Scientist: The target is a (2Fe-2S) ferredoxin domain-containing protein from a Spirochaetales bacterium: MNGRKIVIEVCMGSSCFSRGNKRNLELLQEYLRQENLEHLVDLRGRLCSGSCKKGPNITIDGHLYSGVTPSLLKTLLETLRNGKGTEHG

The starting design is a 91-residue minibinder: HDDERIPKDELVAALEKLQGKYIEEVKKNKYLTESEIKLYIEIAEEFIDDVYDKVDDNGGKITLKEYEKYIKDFKDMYNFFVKIYERRRKQ

Modelled complex:
């Protein structure tokens, strides 16, 4: 439990950023702040090599999600908050 | 004036000027690691390269609205990038 953070990487390449990851990053940071989860997440920028055409891309704990809409992002974050997609920790 | 088409070279020059400014800013930012500074530089370069590709496909010109969008997106990308790291490390 102690010391484990969820690593979330947001692709900031021009295609991903313009196709929705700017908005996704805003929503992600606001959600983490509002839910008091900032200390549990290691949020990082990333440049997606060769995958921007499938974008916008976000990686959560090593799992790549492509075509991330705000609706999908909210679902993923609620799953992380509730622990359904992660182990106890 | 109507919304005139703007030459590709004008947008690229403006972005390169912003790039130079923002690279200096990230190098001075004590909350970013060397690897994160290098990452920003790569992201900024990729952005400008992508603009080159798109403008060439459009006969070398864009609308004023498109010009303003690219400038804003580049500025936003810089601000959002540094915010990821500064917010957590200033505590």
């Amino acid at each position: 439990m102690n010391g484990r953070k969820i690593v979330i990487e947001v692709c900031m390449g021009s295609s991903c950023f313009s196709r929705g990851n700017k908005r996704n990053l805003e929503l992600l940071q606001e959600y983490l702040r509002q839910e008091n989860l900032e200390h549990l997440v290691d949020l990082r920028g990333r440049l997606c090599s060769g995958s921007c055409k499938k974008g916008p891309n976000i990686t959560i704990d090593g799992h790549l999600y492509s075509g991330v809409t705000p609706s999908l992002l909210k679902t993923l974050l609620e799953t992380l908050r509730n622990g359904k997609g992660t182990e106890h920790g | 004036h109507d919304d005139e088409r703007i030459p590709k070279d004008e947008l690229v020059a403006a972005l390169e000027k912003l790039q130079g400014k923002y690279i200096e800013e990230v190098k001075k930012n004590k909350y970013l690691t060397e690897s994160e500074i290098k990452l920003y530089i790569e992201i900024a370069e990729e952005f400008i390269d992508d603009v080159y590709d798109k403008v060439d496909d459009n006969g070398g010109k864009i609308t004023l609205k498109e010009y303003e969008k690219y400038i804003k997106d580049f500025k936003d990308m810089y601000n959002f990038f540094v915010k990821i790291y500064e917010r957590r490390r200033k505590q």

Where do they meet?

Colleague: Binder helix 2 lies against the target's Met12, Ser14 and Leu47. Helix 3 covers the target's Phe17, Lys22, Leu25 and Glu26 and reaches the strand from Asp42 to Gly45. All structures and outcomes here are computed, not measured.

Scientist: Should p.Leu39Asn + p.Glu42Trp + p.Ile43Tyr be avoided?

Colleague: Yes, predicted binding drops sharply, and no reliable pose emerges. All sit on helix 2, where Ile43 rests against the target's Met12 and Leu47 while Leu39 and Glu42 only graze the surface. Tyrosine may be too bulky there, but the blame cannot be assigned.

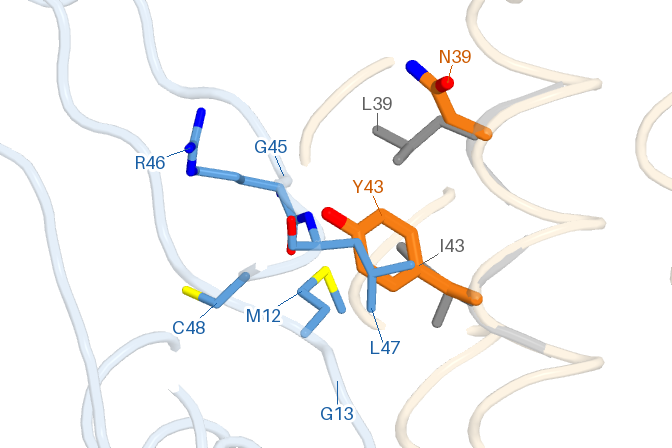
The p.Ile43Tyr and p.Leu39Asn edits overlaid on the earlier pose near target Met12, Arg46 and Leu47, with old side chains gray, new ones orange and target residues blue. The close-ups each come from a single predicted structure, whose polar contacts are dashed; the text counts only contacts that most of the models share.

Scientist: Is p.Lys69Asn + p.Tyr85Asn + p.Arg88Phe an improvement or a regression?

Colleague: A large predicted regression, again without a trustworthy pose. On helix 3, Lys69 has no lasting contact, but Tyr85 hydrogen-bonds to the target's Gly45 backbone and Arg88 pairs with its Asp42. Shortening one and removing the other's charge plausibly releases that strand.

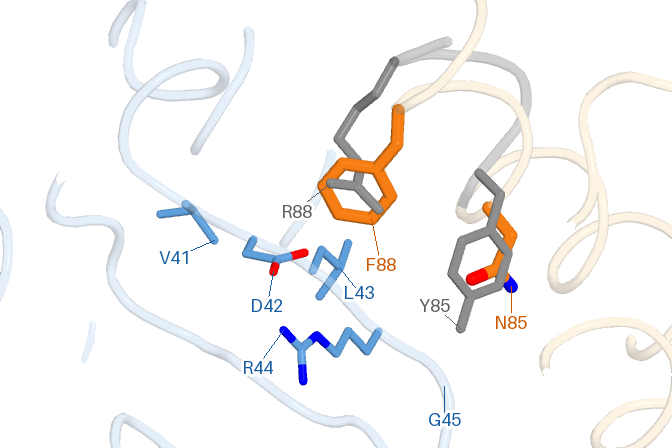
The p.Arg88Phe and p.Tyr85Asn edits overlaid on the earlier pose beside target Asp42, Arg44 and Gly45.

Scientist: Would p.Leu11Ile + p.Phe80Leu + p.Tyr85His tighten or loosen the grip?

Colleague: Tighten it, the predictions say, so this becomes the incumbent. Position 11, on helix 1, stays off the interface. Leu80 keeps the target's Phe17 and Glu26 but gives up Lys22 and Leu25, while His85 retains the Gly45 hydrogen bond with less packing on Arg44. Binder Lys83 and Ile84 now reach Gln29. Smaller side chains may let helix 3 settle better, though no edit is isolated.

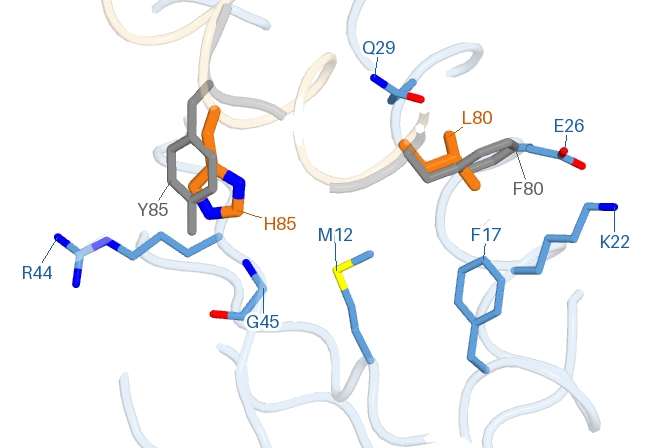
The p.Phe80Leu and p.Tyr85His edits with target Phe17, Glu26, Arg44 and Gly45.

Scientist: Does p.Lys69Gly + p.Ile84Gln leave affinity intact?

Colleague: No, predicted affinity falls steeply. Gln84 keeps Ile84's contacts with the target's Leu25, Leu43 and Arg44 but loses Gln29, and a polar amide probably suits those leucines poorly. Gly69 touches nothing, yet could destabilize helix 3.

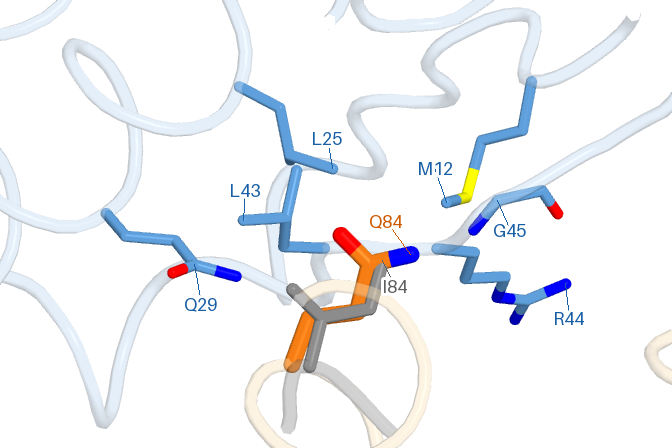
The p.Ile84Gln edit among target Leu25, Gln29, Leu43 and Arg44.

Scientist: What is the impact of p.Ile84Met + p.Arg88Phe?

Colleague: Computed binding strength decreases. Met84 trades the target's Gln29 for Met12 and Gly45, while Phe88 merely leans on Asp42 where arginine forms a salt bridge. The lost charge pair or methionine's flexibility may outweigh the wider reach.

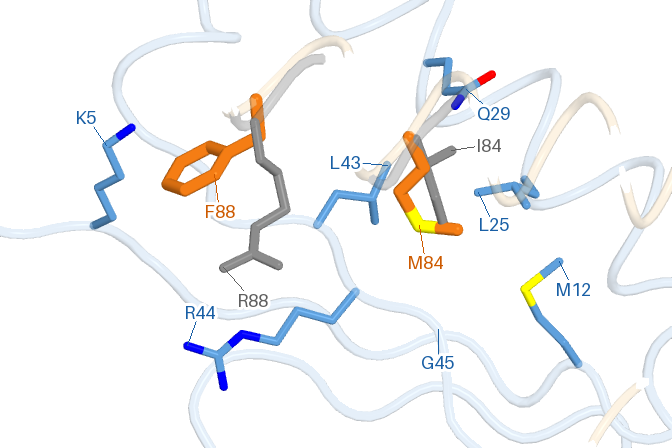
The p.Ile84Met and p.Arg88Phe edits near target Met12, Leu25, Leu43 and Arg44.

Scientist: How does p.His1Ser + p.Phe47Trp compare with the incumbent?

Colleague: It probably outperforms it, and takes its place. On helix 2, Phe47 lies against the target's Ser14 alone. Trp47 also covers Gly13 and Phe17 and hydrogen-bonds to the Met12 backbone, which phenylalanine's ring cannot do. Position 1 makes no contact either way, so tryptophan is the likelier cause.

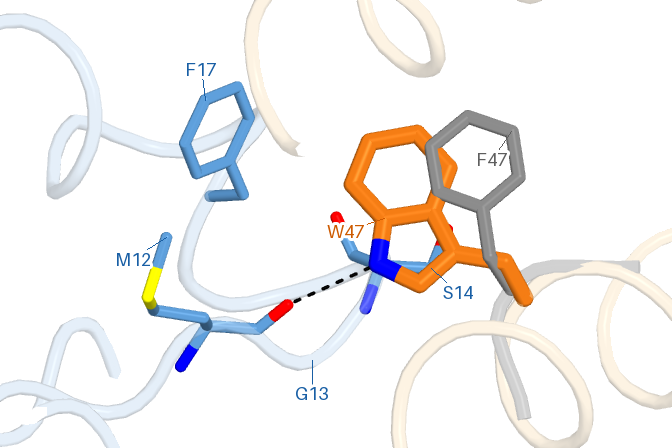
The p.Phe47Trp edit against target Met12, Gly13, Ser14 and Phe17.

Scientist: Should p.Glu34Lys + p.Glu42Ala be avoided?

Colleague: Not necessarily; it is predicted to be neutral, and the incumbent stays. Both sit on helix 2. Position 34 is off the interface, and alanine at 42 only brushes the target's Leu47, as glutamate does. Binder Leu80 loses Glu26 at no evident cost.

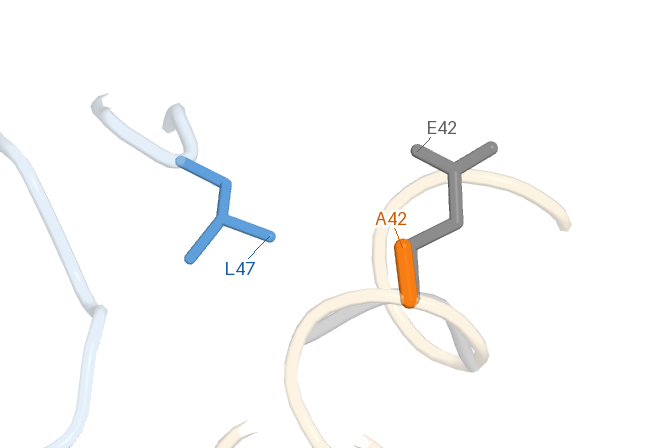
The p.Glu42Ala edit beside target Leu47.

Scientist: Is p.Trp47Met + p.Arg88Lys a step forward or back?

Colleague: A long step back in predicted binding. Met47 keeps only the target's Ser14, losing Gly13, Phe17 and the Met12 hydrogen bond. Lys88 preserves the Asp42 salt bridge and adds a hydrogen bond to the Leu43 backbone, so suspicion falls mainly on the missing ring.

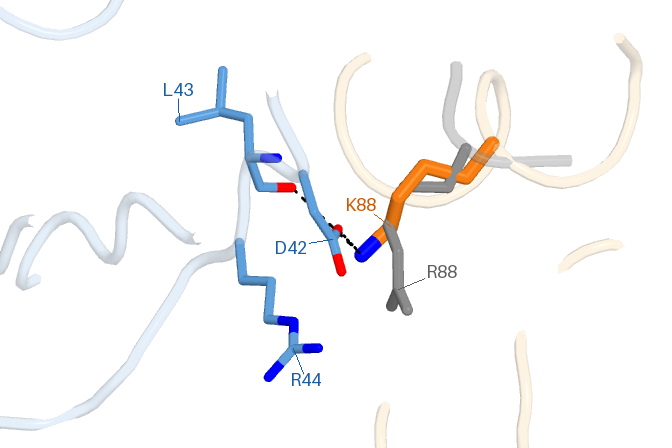
The p.Arg88Lys edit with target Asp42, Leu43 and Arg44.

Scientist: Would p.Asp57Ala + p.Arg89Asn tighten or loosen the hold?

Colleague: Neither, in the model. Position 57 is in a loop and 89 at the end of helix 3, and neither engages the target before or after. The incumbent stands.

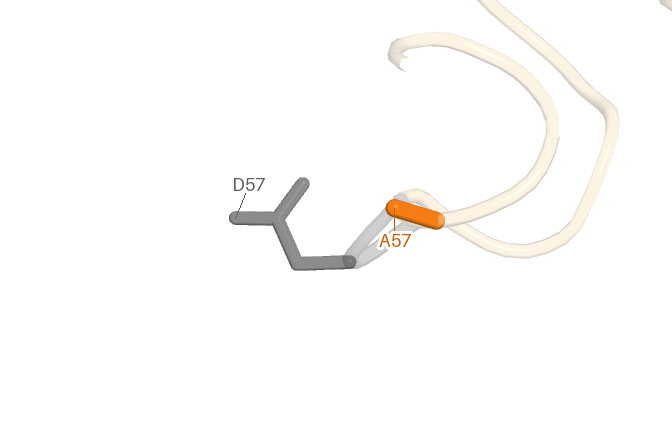
The p.Asp57Ala edit, with the old binder overlaid on the new pose and no target residue near enough to draw.

Scientist: Is affinity preserved with p.Leu39Lys + p.Leu80Phe + p.Arg88Glu?

Colleague: No, it is expected to drop. Glu88 finds the target's Lys5 but faces the like-charged Asp42. Leu39 rests on the target's Arg46 in the incumbent, whereas lysine hardly reaches it. Phe80 adds Leu25 and Gln29, while binder Lys83 loses Gln29 and Ile84 loses Leu25. Repulsion and crowding could both contribute.

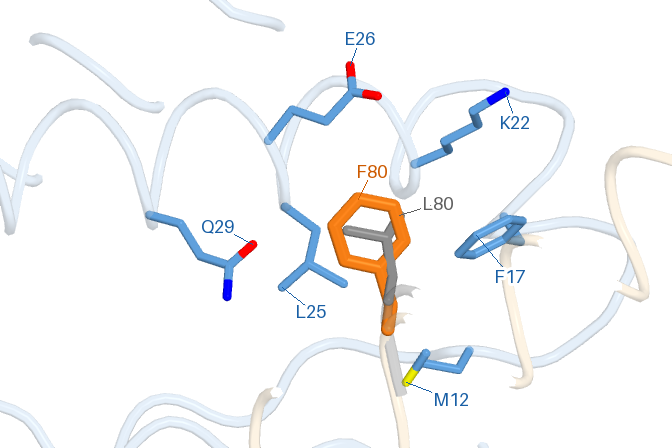
The p.Leu80Phe edit among target Phe17, Leu25, Glu26 and Gln29.

Scientist: What does p.Glu46Asp + p.Trp47Met + p.Arg88Lys do to binding strength?

Colleague: It decreases in the prediction. Met47 again sheds the Met12 hydrogen bond and ring packing, and Lys88 keeps Asp42. On helix 2, the shorter Asp46 holds the target's Ser14 backbone and Leu47 but misses Gly13. The decline is milder than without Asp46, which the contacts do not clearly explain.

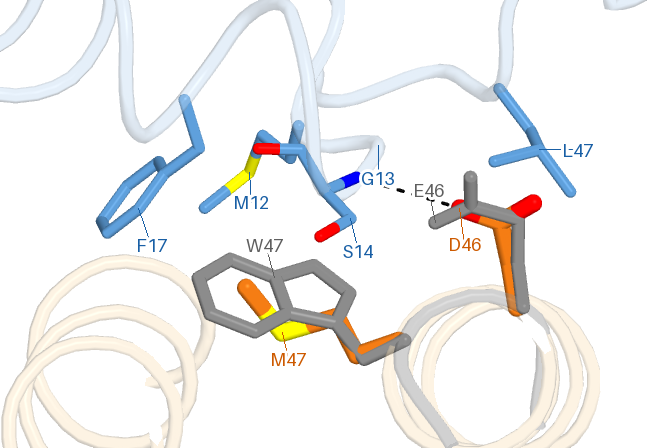
The p.Glu46Asp and p.Trp47Met edits near target Met12, Gly13, Ser14, Phe17 and Leu47.

Scientist: How does p.Ile43Glu + p.Lys69Arg + p.Lys83Glu measure up?

Colleague: It probably underperforms the incumbent by far, and no dependable pose is found. Glu43 would put a charge against the target's nonpolar Met12 and Leu47, a likely culprit. However, Lys83, which lies on the target's Gln29, also changes, as does the noncontacting Lys69.

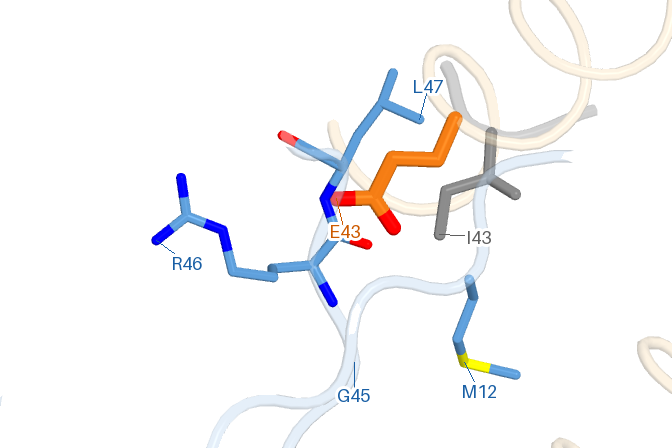
The p.Ile43Glu edit overlaid on the earlier pose near target Met12 and Leu47.

Scientist: Should p.Glu42Ala + p.Trp47His + p.Tyr70Arg be avoided?

Colleague: Not necessarily; predicted binding is level, so the incumbent remains. His47 reproduces tryptophan's packing and Met12 hydrogen bond, adding a bond to the target's Ser14 backbone. Ala42 stays peripheral, and Arg70 on helix 3 newly skims Ser14. This suggests that a ring with an NH donor matters more at 47 than size.

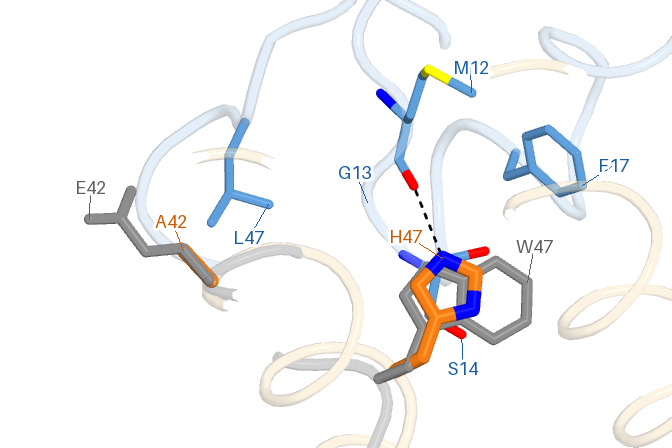
The p.Trp47His and p.Glu42Ala edits with target Met12, Ser14, Phe17 and Leu47.

Scientist: Is p.Glu42Ala + p.Asp73Asn better or worse?

Colleague: Neither; it is computed to be on par and is not kept. Position 73 on helix 3 only grazes the target's Phe17, charged or not, and Ala42 remains marginal. Binder Asp76 slips off Phe17 without apparent penalty.

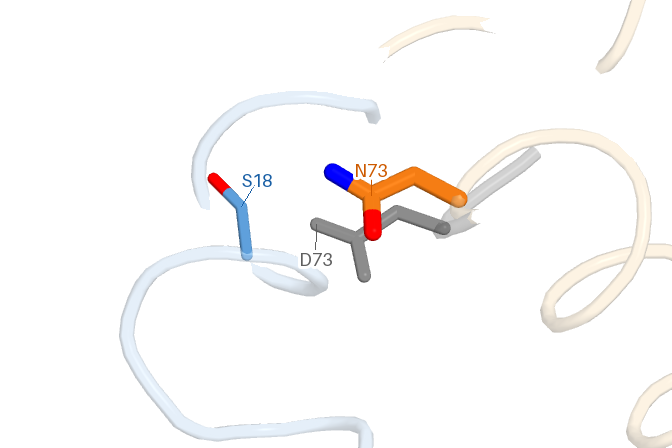
The p.Asp73Asn edit near target Ser18.

Scientist: Would p.Leu39Glu + p.Thr63Ser tighten or loosen the grip?

Colleague: Likely neither, by prediction, and the incumbent holds. Glu39 lies on the target's Arg46, as leucine does, and adds a hydrogen bond to the Leu47 backbone. Position 63, in a binder strand, makes no contact. An exposed hydrogen bond may gain little because water competes for it.

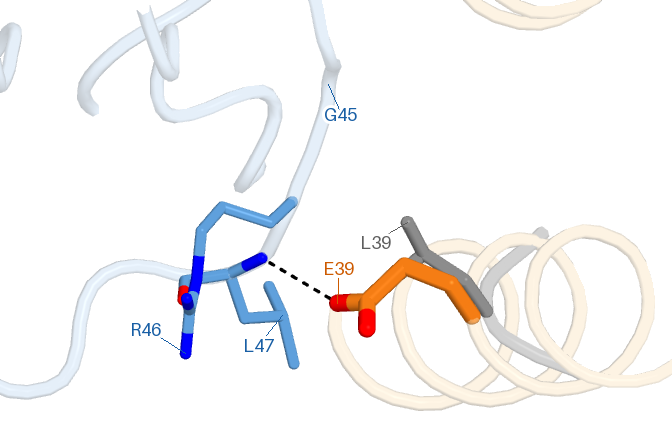
The p.Leu39Glu edit beside target Gly45, Arg46 and Leu47.

Scientist: Does p.Leu39Ile + p.Ile43Leu + p.Asp76Ser leave affinity intact?

Colleague: Yes, modelled affinity holds, without displacing the incumbent. Ile39 keeps the target's Arg46, and Leu43 keeps Met12 and Leu47 while adding Arg46. Ser76 still touches the target's Phe17 and Lys22 but loses the Lys22 salt bridge. Binder Lys72 no longer sits close to that like charge, which may compensate.

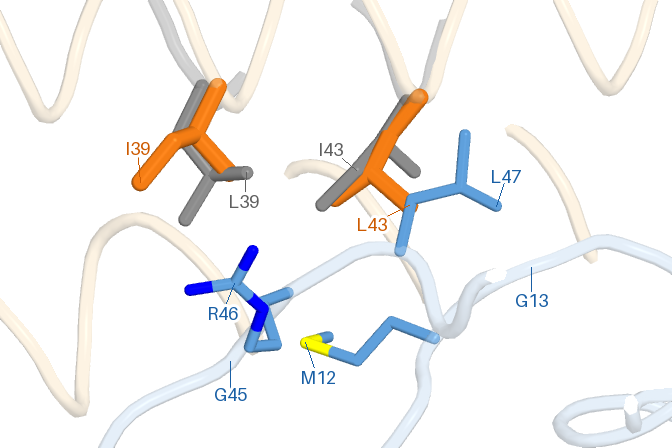
The p.Ile43Leu and p.Leu39Ile edits against target Met12, Arg46 and Leu47.

Scientist: Which design comes out best overall?

Colleague: The one from round six, carrying p.His1Ser + p.Leu11Ile + p.Phe47Trp + p.Phe80Leu + p.Tyr85His. It is predicted to bind far better than the start, with a confidently modelled interface: SDDERIPKDEIVAALEKLQGKYIEEVKKNKYLTESEIKLYIEIAEEWIDDVYDKVDDNGGKITLKEYEKYIKDFKDMYNLFVKIHERRRKQ

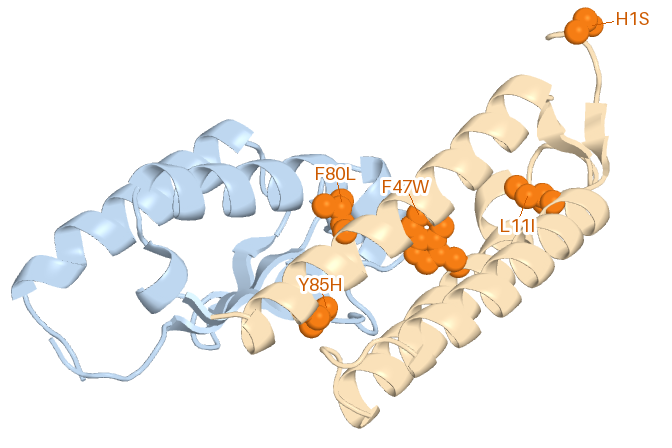
The final complex, with the target pale blue, the binder pale orange and side chains that differ from the start as orange spheres.

Scientist: So what does this target want from a binder?

Colleague: On helix 2, the predictions favor a hydrogen-bonding ring at 47, tryptophan or histidine, against the target's Met12 to Phe17. They favor isoleucine or leucine at 43, while Glu46 and Asp50 supply hydrogen bonds to Ser14. Binder Met77 and Phe81 cover the target's Phe17 and Met12, though they and Asp50 are never varied.

On helix 3, they favor leucine at 80, isoleucine at 84 against the target's Leu25 and Leu43, histidine at 85 for the Gly45 backbone, and arginine at 88 opposite Asp42. Edge positions such as 42 and 73 tolerate modest changes.

The predictions argue against tyrosine or glutamate at 43, methionine at 47, glutamine or methionine at 84, asparagine at 85, and losing the positive charge at 88. Each of these appears only alongside other edits, so the individual verdicts remain inferences.